# Antibody edits at the surface of a Corynebacterium SseB domain protein

The target, an SseB protein N-terminal domain-containing protein from Corynebacterium: MGILDSLRNLLGADAVPRLVDYPEELAMTEVDALEVHTAHITPDTKEILVIITLDPRAFRLAKSTTEPLRMTCGKNRPVTWIPVRKEALPALDPTLGWIIPLSPATREELSALDDDTAEVELKSVNVGLVVTEVVI

The starting antibody Fv: VH: EVQLVQSGAEVKKPGESLKISCKGSGYDFDNAFIGWVRQMPGKGLEWMGIINEAFIFLRYSPSFQGQVTISADKSISTAYLQWSSLKASDTAMYYCAREDEDPNKDTGFDYWGQGTLVTVSS VL: QSVLTQPPSVSGAPGQRVTISCTGSSSNIGDGNEVHWYQQLPGTAPKLLIYGNKDRPSGVPDRFSGSKSGTSASLAITGLQSEDEADYYCQSADISLLRYVFGGGTKLTVL

Computed backbone of the complex, before any changes:
Amino acid sequence: MGILDSLRNLLGADAVPRLVDYPEELAMTEVDALEVHTAHITPDTKEILVIITLDPRAFRLAKSTTEPLRMTCGKNRPVTWIPVRKEALPALDPTLGWIIPLSPATREELSALDDDTAEVELKSVNVGLVVTEVVI
Amino acid sequence: EVQLVQSGAEVKKPGESLKISCKGSGYDFDNAFIGWVRQMPGKGLEWMGIINEAFIFLRYSPSFQGQVTISADKSISTAYLQWSSLKASDTAMYYCAREDEDPNKDTGFDYWGQGTLVTVSS
Amino acid sequence: QSVLTQPPSVSGAPGQRVTISCTGSSSNIGDGNEVHWYQQLPGTAPKLLIYGNKDRPSGVPDRFSGSKSGTSASLAITGLQSEDEADYYCQSADISLLRYVFGGGTKLTVL
Repeated sequence: MGILDSLRNLLGADAVPRLVDYPEELAMTEVDALEVHTAHITPDTKEILVIITLDPRAFRLAKSTTEPLRMTCGKNRPVTWIPVRKEALPALDPTLGWIIPLSPATREELSALDDDTAEVELKSVNVGLVVTEVVI
Repeated sequence: EVQLVQSGAEVKKPGESLKISCKGSGYDFDNAFIGWVRQMPGKGLEWMGIINEAFIFLRYSPSFQGQVTISADKSISTAYLQWSSLKASDTAMYYCAREDEDPNKDTGFDYWGQGTLVTVSS
Repeated sequence: QSVLTQPPSVSGAPGQRVTISCTGSSSNIGDGNEVHWYQQLPGTAPKLLIYGNKDRPSGVPDRFSGSKSGTSASLAITGLQSEDEADYYCQSADISLLRYVFGGGTKLTVL
């Protein structure tokens, strides 16, 4: 129910029926590398690219998840991948950390990637992924 | 120096509308959350909600959803808390507080406004 | 009832050590969420005292320290001084409620 309120604010009312089908408990996993950076795409706009550096296992889990999945790494903010019905942009939530909506378009972008992908931009969600075993 | 300056105290009657403000300076307004916190007379702190306009994020505590509106105008680095119809039970001190939008670290509310006392009485 | 439980009051003599507990659950402190502490002096806005369980912002003396274990956190104040008389609040995120939660507050009295 609580996750539902965040998604209503993010995705609008027509996404609500699908979100009610998700379990109340959130799948969670600790990963070896997870770090977020942000960049403004142009100085005149507030469009922001969210760049996530993550280890290869975290990348494979993000590619394959069919349910909300919260990833953690040490004291860094979590990244929570959430399957959604329509495209939306990332959000920063006090408890879920970075919410990365996985629309059908985003899941299609992810499914087209090889497991050895080093860098990619997910255009449907304005997210860059950098896959590495980075010691933070 | 980071500062949050709130609008002045308000004395209102039940049923009136009100919009109070929180102006930030000394930091990039888009790089922080602004949270609103209520403190009823003699009581503790209650988180009301939080906004970050850069990520189109707005979140209410369930106790306050539908009771207040949180908004911002980034062109003047100002967040707002507003009521369409005040009740006597809205009498309280209202604080705005900044959470640094560090992409990787939760630093808590590191800067607070001075508070806006709202008194609602006949 | 607050989600995070603090004693309503604690007291100590100048120079003594006091601790303030913050008891949570598996959905907040126990989920690995960090605990922040705020000091509210009489008639003033709250001020960040401890963040990230144990870190001190610039200007906070080292006689204030924080710790976290299991589903609980603790604020310790050593060398107690009269200006420490204030209300103290803990805060954490709660994954079940998807929001920040504050403790009920603890009034510290310096005797």

The site combined a strand around V36, a basic stretch containing R70, K75 and R77, and a segment from L92 to W98. Target residues carry no prefix, while H: and L: mark the antibody's heavy and light chains, each numbered sequentially. All structures and binding outcomes here were computed, not measured, and may be mistaken.

## CDR-H3 and CDR-L1 around the basic stretch

H:N104K gave a poorer predicted binder than the start, which remained the running best. In CDR-H3, the asparagine had rested against E35 and N76, hydrogen-bonded to the V36 backbone and made a main-chain bond with R77. The variant could not be placed reliably on the target, perhaps because a long, charged lysine fits badly so close to the target backbone.

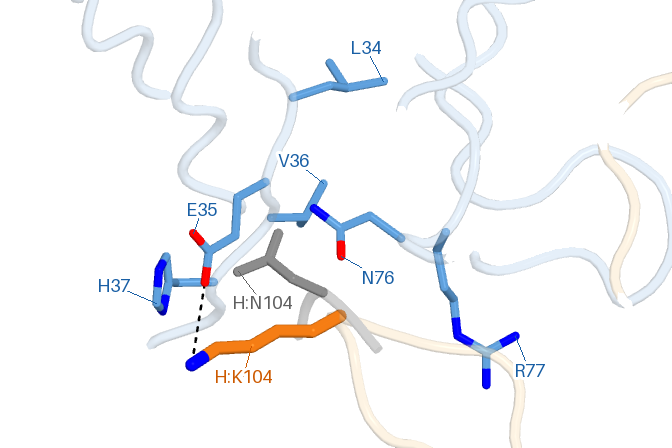
H:N104K near target E35, V36, N76 and R77, with the old side chain gray, the new one orange and target residues blue. The close-ups each come from a single predicted structure, whose polar contacts are dashed; the discussion ignores those that don't recur across predictions.

With L:D31E, predicted binding was about the same, and the edit was not kept. This CDR-L1 residue traded a salt bridge with R70 for contact with M28, while L:Y100 gained a hydrogen bond to the P94 backbone. The gains and losses may have balanced.

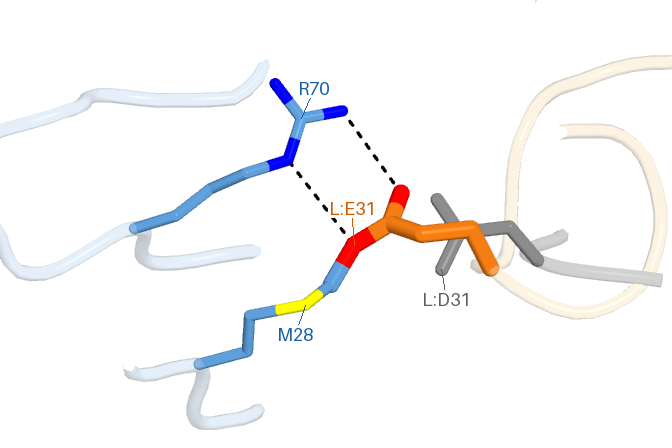
L:D31E with target M28 and R70.

## Around target D93 and P94

H:R59L made a poorer predicted binder and was dropped. The CDR-H2 arginine had formed a salt bridge with D93, which leucine cannot do. That loss is a plausible cause, although no dependable model of the new complex emerged.

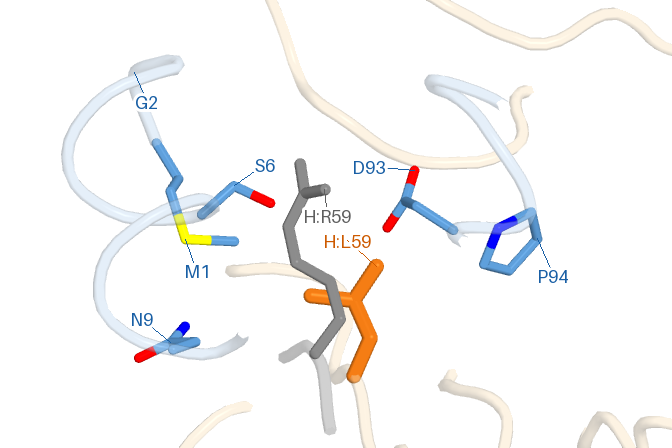
H:R59L with target residues including D93 and P94.

The variant H:D30I/H:I50L/L:D94I/L:L97I was also a poorer predicted binder, leaving the start in place. H:I50 had only grazed P94, as L:D94 had T95, and the other two residues had no consistent partner. The variant's placement was uncertain, and these sparse contacts do not explain the decline.

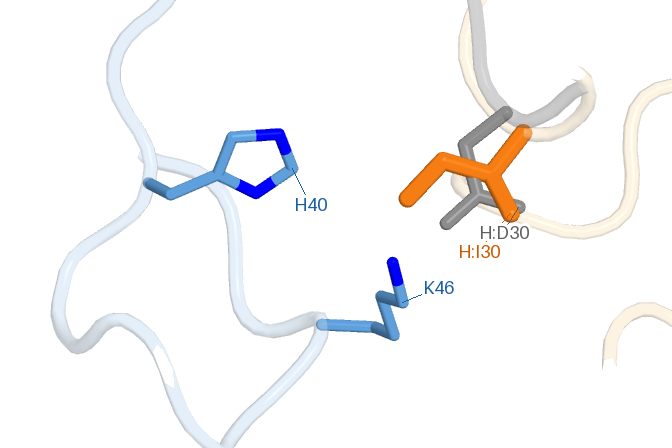
H:D30I near target H40 and K46, with the variant laid onto the earlier design's pose.

## CDR-L2 opposite target K75

L:K54D produced a far better predicted binder and became the running best. The lysine had sat close to K75, positive beside positive, whereas aspartate formed a salt bridge with it. The antibody also shifted: H:N104 gained a hydrogen bond to N76 and L:Y100 one to the P94 backbone, while H:F55 left I48 and W98. Turning repulsion into attraction was probably the main benefit of this single edit.

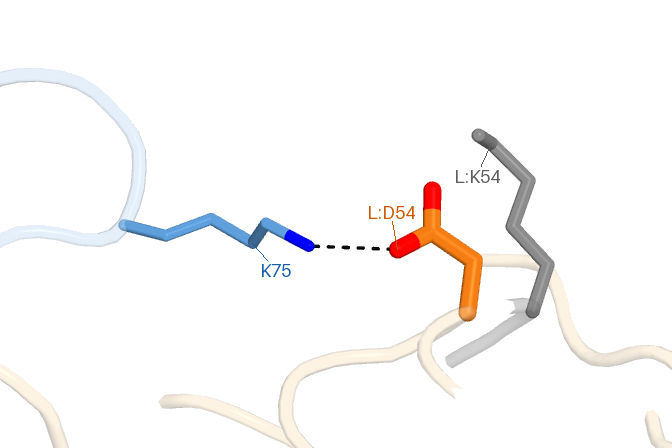
L:K54D with target K75.

## CDR-H1 and CDR-H2 along target L92 to T95

H:N31W/H:F33Y/L:N33V/L:R99L left predicted binding essentially unchanged and was set aside. H:W31 reached H40, and H:Y33 kept contact with P94 while hydrogen-bonding to the L92 backbone. However, L:V33 lost the asparagine's hydrogen bond to R70, and L:L99, like the arginine before it, only brushed T95. New contacts need not add up to a net gain.

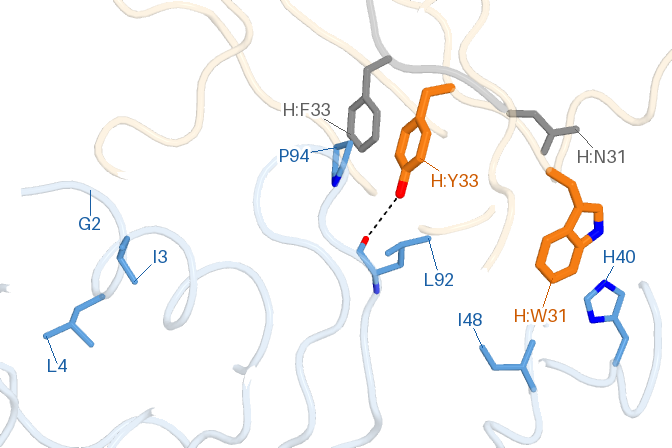
H:F33Y and H:N31W with target residues including H40, L92 and P94.

A poorer predicted binder came from H:R59Y/L:R99A, so neither edit was kept. H:R59 had paired with D93 and hydrogen-bonded to T95, but tyrosine lay against P17 and L19 instead. The light-chain position stayed marginal to T95, making the lost salt bridge the likelier cause.

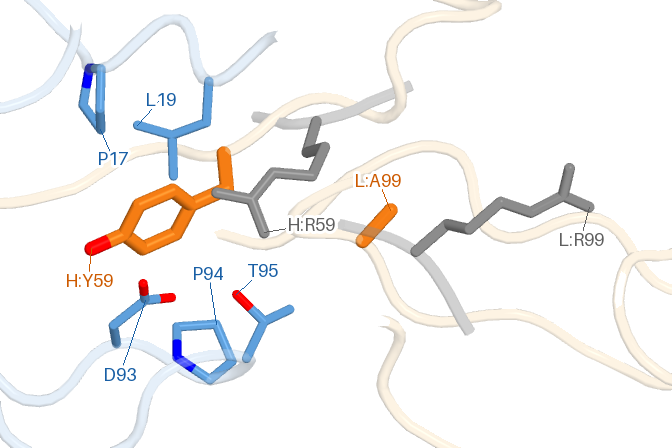
H:R59Y/L:R99A with target P17, L19, D93, P94 and T95.

H:A32F/H:R59E/H:D106G/L:S96N was a far poorer predicted binder and was discarded. H:E59 found a salt bridge with R18 but put negative charge beside D93. The antibody moved, and H:E99 lost its salt bridge with R77. The other edited positions had little or no target contact, so the charge reversal is a reasonable suspect, though it was not tested alone.

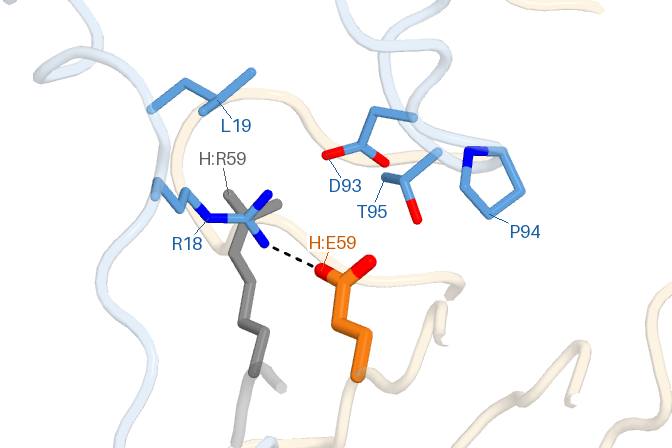
H:R59E with target residues including R18, D93 and T95.

## Light-chain loops facing target T95 and K75

H:I50V/H:D102A/L:A93W/L:R99Y also yielded a far poorer predicted binder, and the running best stood. In CDR-L3, the small L:A93 had nestled against T95. Tryptophan touched P94 and hydrogen-bonded to T95, but the antibody shifted and H:R59 lost its salt bridge with D93. H:V50 no longer reached P94, L:Y99 had no stable partner, and H:A102 kept the backbone bond to R77. The tryptophan's bulk may have displaced its neighbours, but the edits cannot be separated.

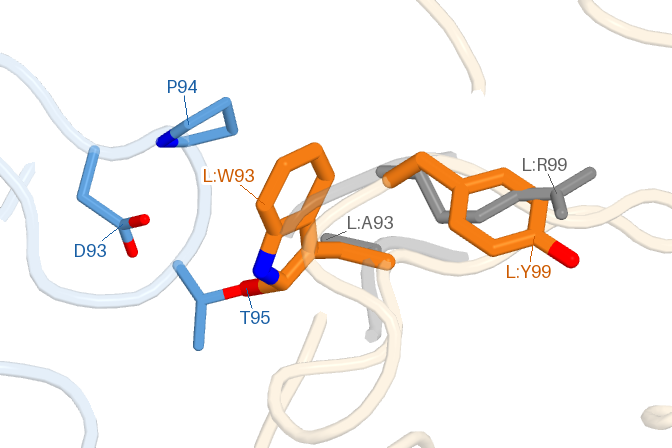
L:A93W and L:R99Y near target D93, P94 and T95, with the old binder laid onto the new pose.

H:E101A/L:E34N gave a better predicted binder, and both edits entered the running best. L:N34 stayed against K75 and added a hydrogen bond to its backbone, while L:D31 regained its salt bridge with R70. The heavy-chain position only skimmed R77 and L92, before and after. The new bonds may explain the gain, although removing either glutamate's charge could also have mattered.

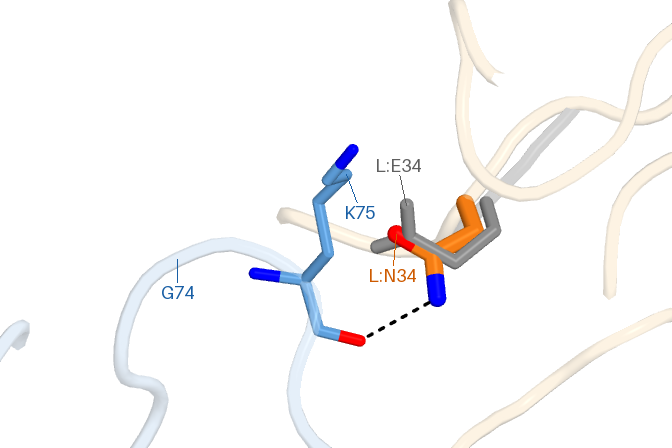
L:E34N with target G74 and K75.

## CDR-L3 and CDR-H2 at the edge of the site

With H:F55R/H:I56S/L:L98K/L:Y100D, the design became a better predicted binder, and all four edits were carried forward. L:L98 had leaned on L96, whereas lysine lay against Y22 and hydrogen-bonded to its backbone. L:D100 exchanged the tyrosine's bond to the P94 backbone for one to T95. At two previously unengaged positions, H:S56 met P17 and H:R55 lightly touched P17 and L92.

The antibody shifted, losing the bond from H:R59 to T95 and the salt bridge from L:D31 to R70. Engaging P17 and Y22 may have outweighed these losses, but no single edit can take the credit.

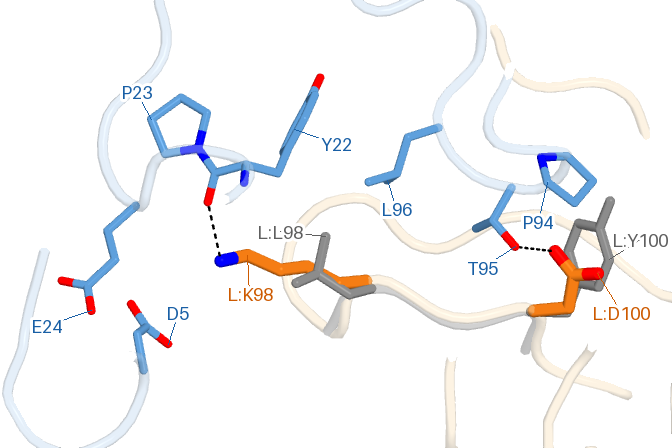
L:L98K and L:Y100D with target residues including Y22, P94, T95 and L96.

L:D100Q was a comparable predicted binder and was not adopted. Glutamine preserved the hydrogen bond to T95 and added one to the P94 backbone, suggesting that this position did not need a negative charge.

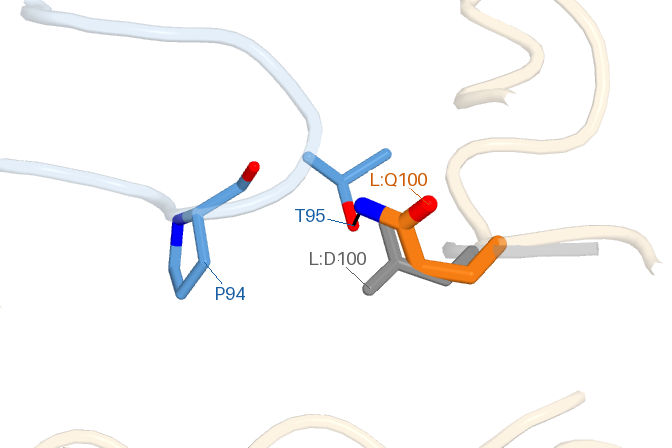
L:D100Q with target P94 and T95.

## CDR-H3 and CDR-L3 against the target's strands

H:L58R/H:P103I/L:N53K/L:D100F made a far poorer predicted binder and was rejected. H:P103 had fitted against V36, H37, T38 and W98, with a backbone hydrogen bond to W98, while H:L58 had no regular contact. No trustworthy placement was found for the variant, so explanations are tentative. Losing proline may have reshaped CDR-H3, L:K53 may have repelled nearby K75, and the L:F100 side chain could not hydrogen-bond to T95.

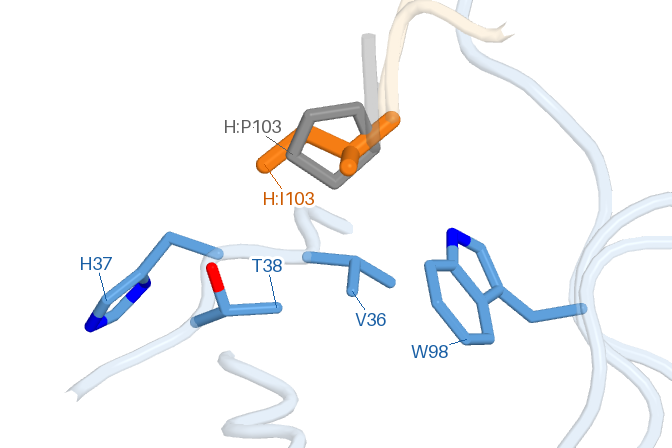
H:P103I with target V36, H37, T38 and W98.

Predicted binding hardly moved with H:F33Y/L:I95L, and the running best was retained. Tyrosine again bonded to the L92 backbone. L:L95 stayed against R70 but swapped L96 for M28, and L:K98 gained a salt bridge with E24. Both positions seemed to tolerate a similar side chain.

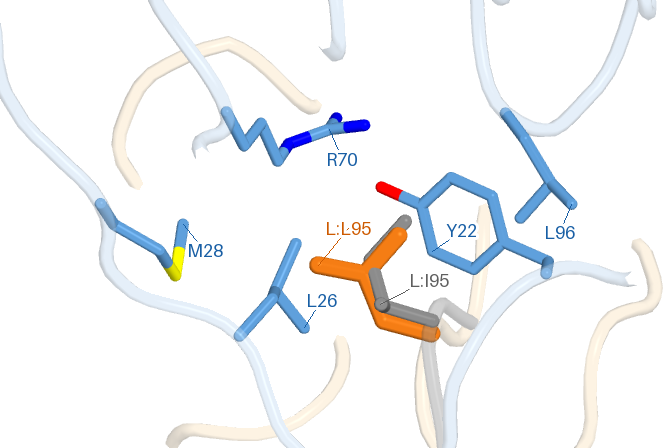
L:I95L with target residues including M28, R70 and L96.

H:N104S/L:N33I was neither a better nor a poorer predicted binder and was not kept. Serine gave up the E35 and N76 contacts but preserved the bonds to the V36 and R77 backbones. L:I33 lost the hydrogen bond to R70. Set beside H:N104K, this suggests that a compact polar residue suits the heavy-chain position.

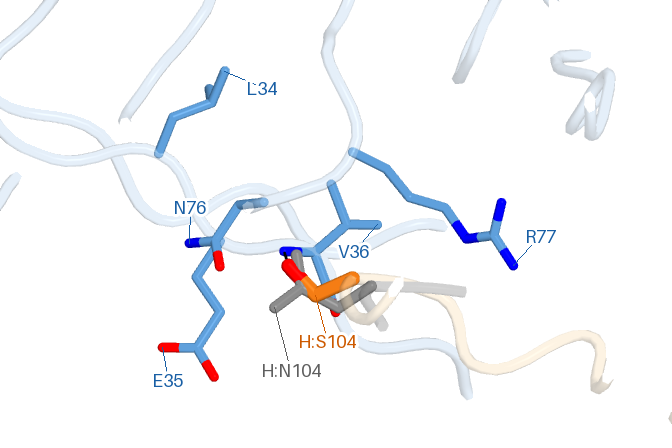
H:N104S with target L34, E35, V36, N76 and R77.

## The whole interface

The best design overall carried H:F55R/H:I56S/H:E101A/L:E34N/L:K54D/L:L98K/L:Y100D. It was a far better predicted binder than the start, with a confidently modelled interface.

Its sequence: VH: EVQLVQSGAEVKKPGESLKISCKGSGYDFDNAFIGWVRQMPGKGLEWMGIINEARSFLRYSPSFQGQVTISADKSISTAYLQWSSLKASDTAMYYCAREDADPNKDTGFDYWGQGTLVTVSS VL: QSVLTQPPSVSGAPGQRVTISCTGSSSNIGDGNNVHWYQQLPGTAPKLLIYGNDDRPSGVPDRFSGSKSGTSASLAITGLQSEDEADYYCQSADISLKRDVFGGGTKLTVL

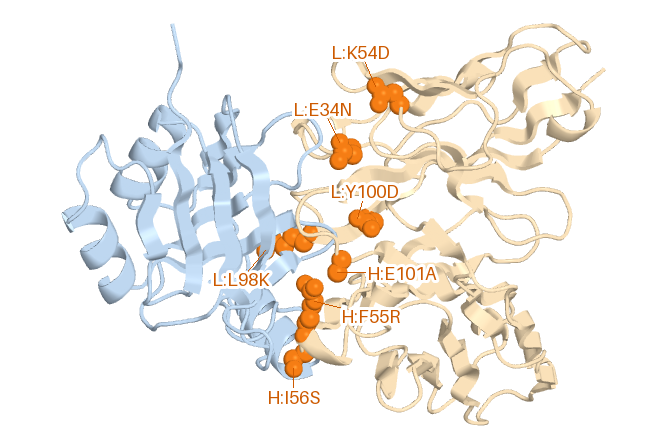
The final complex, with the target pale blue, the binder pale orange and side chains that differ from the start as orange spheres.

The predictions favor matching this target's charges: an acid at L:54 for K75, arginine at H:59 for D93, and probably glutamate at H:99 for R77, though that residue was never edited. They also favor a compact polar residue at H:104 and, on evidence from combined edits, proline at H:103 against V36 and W98, a small residue at L:93, and hydrogen-bonding side chains at L:34, L:98 and L:100. They argue against like charges beside K75 or D93, and against long or bulky replacements where CDR-H3 and L:93 lie close to the target.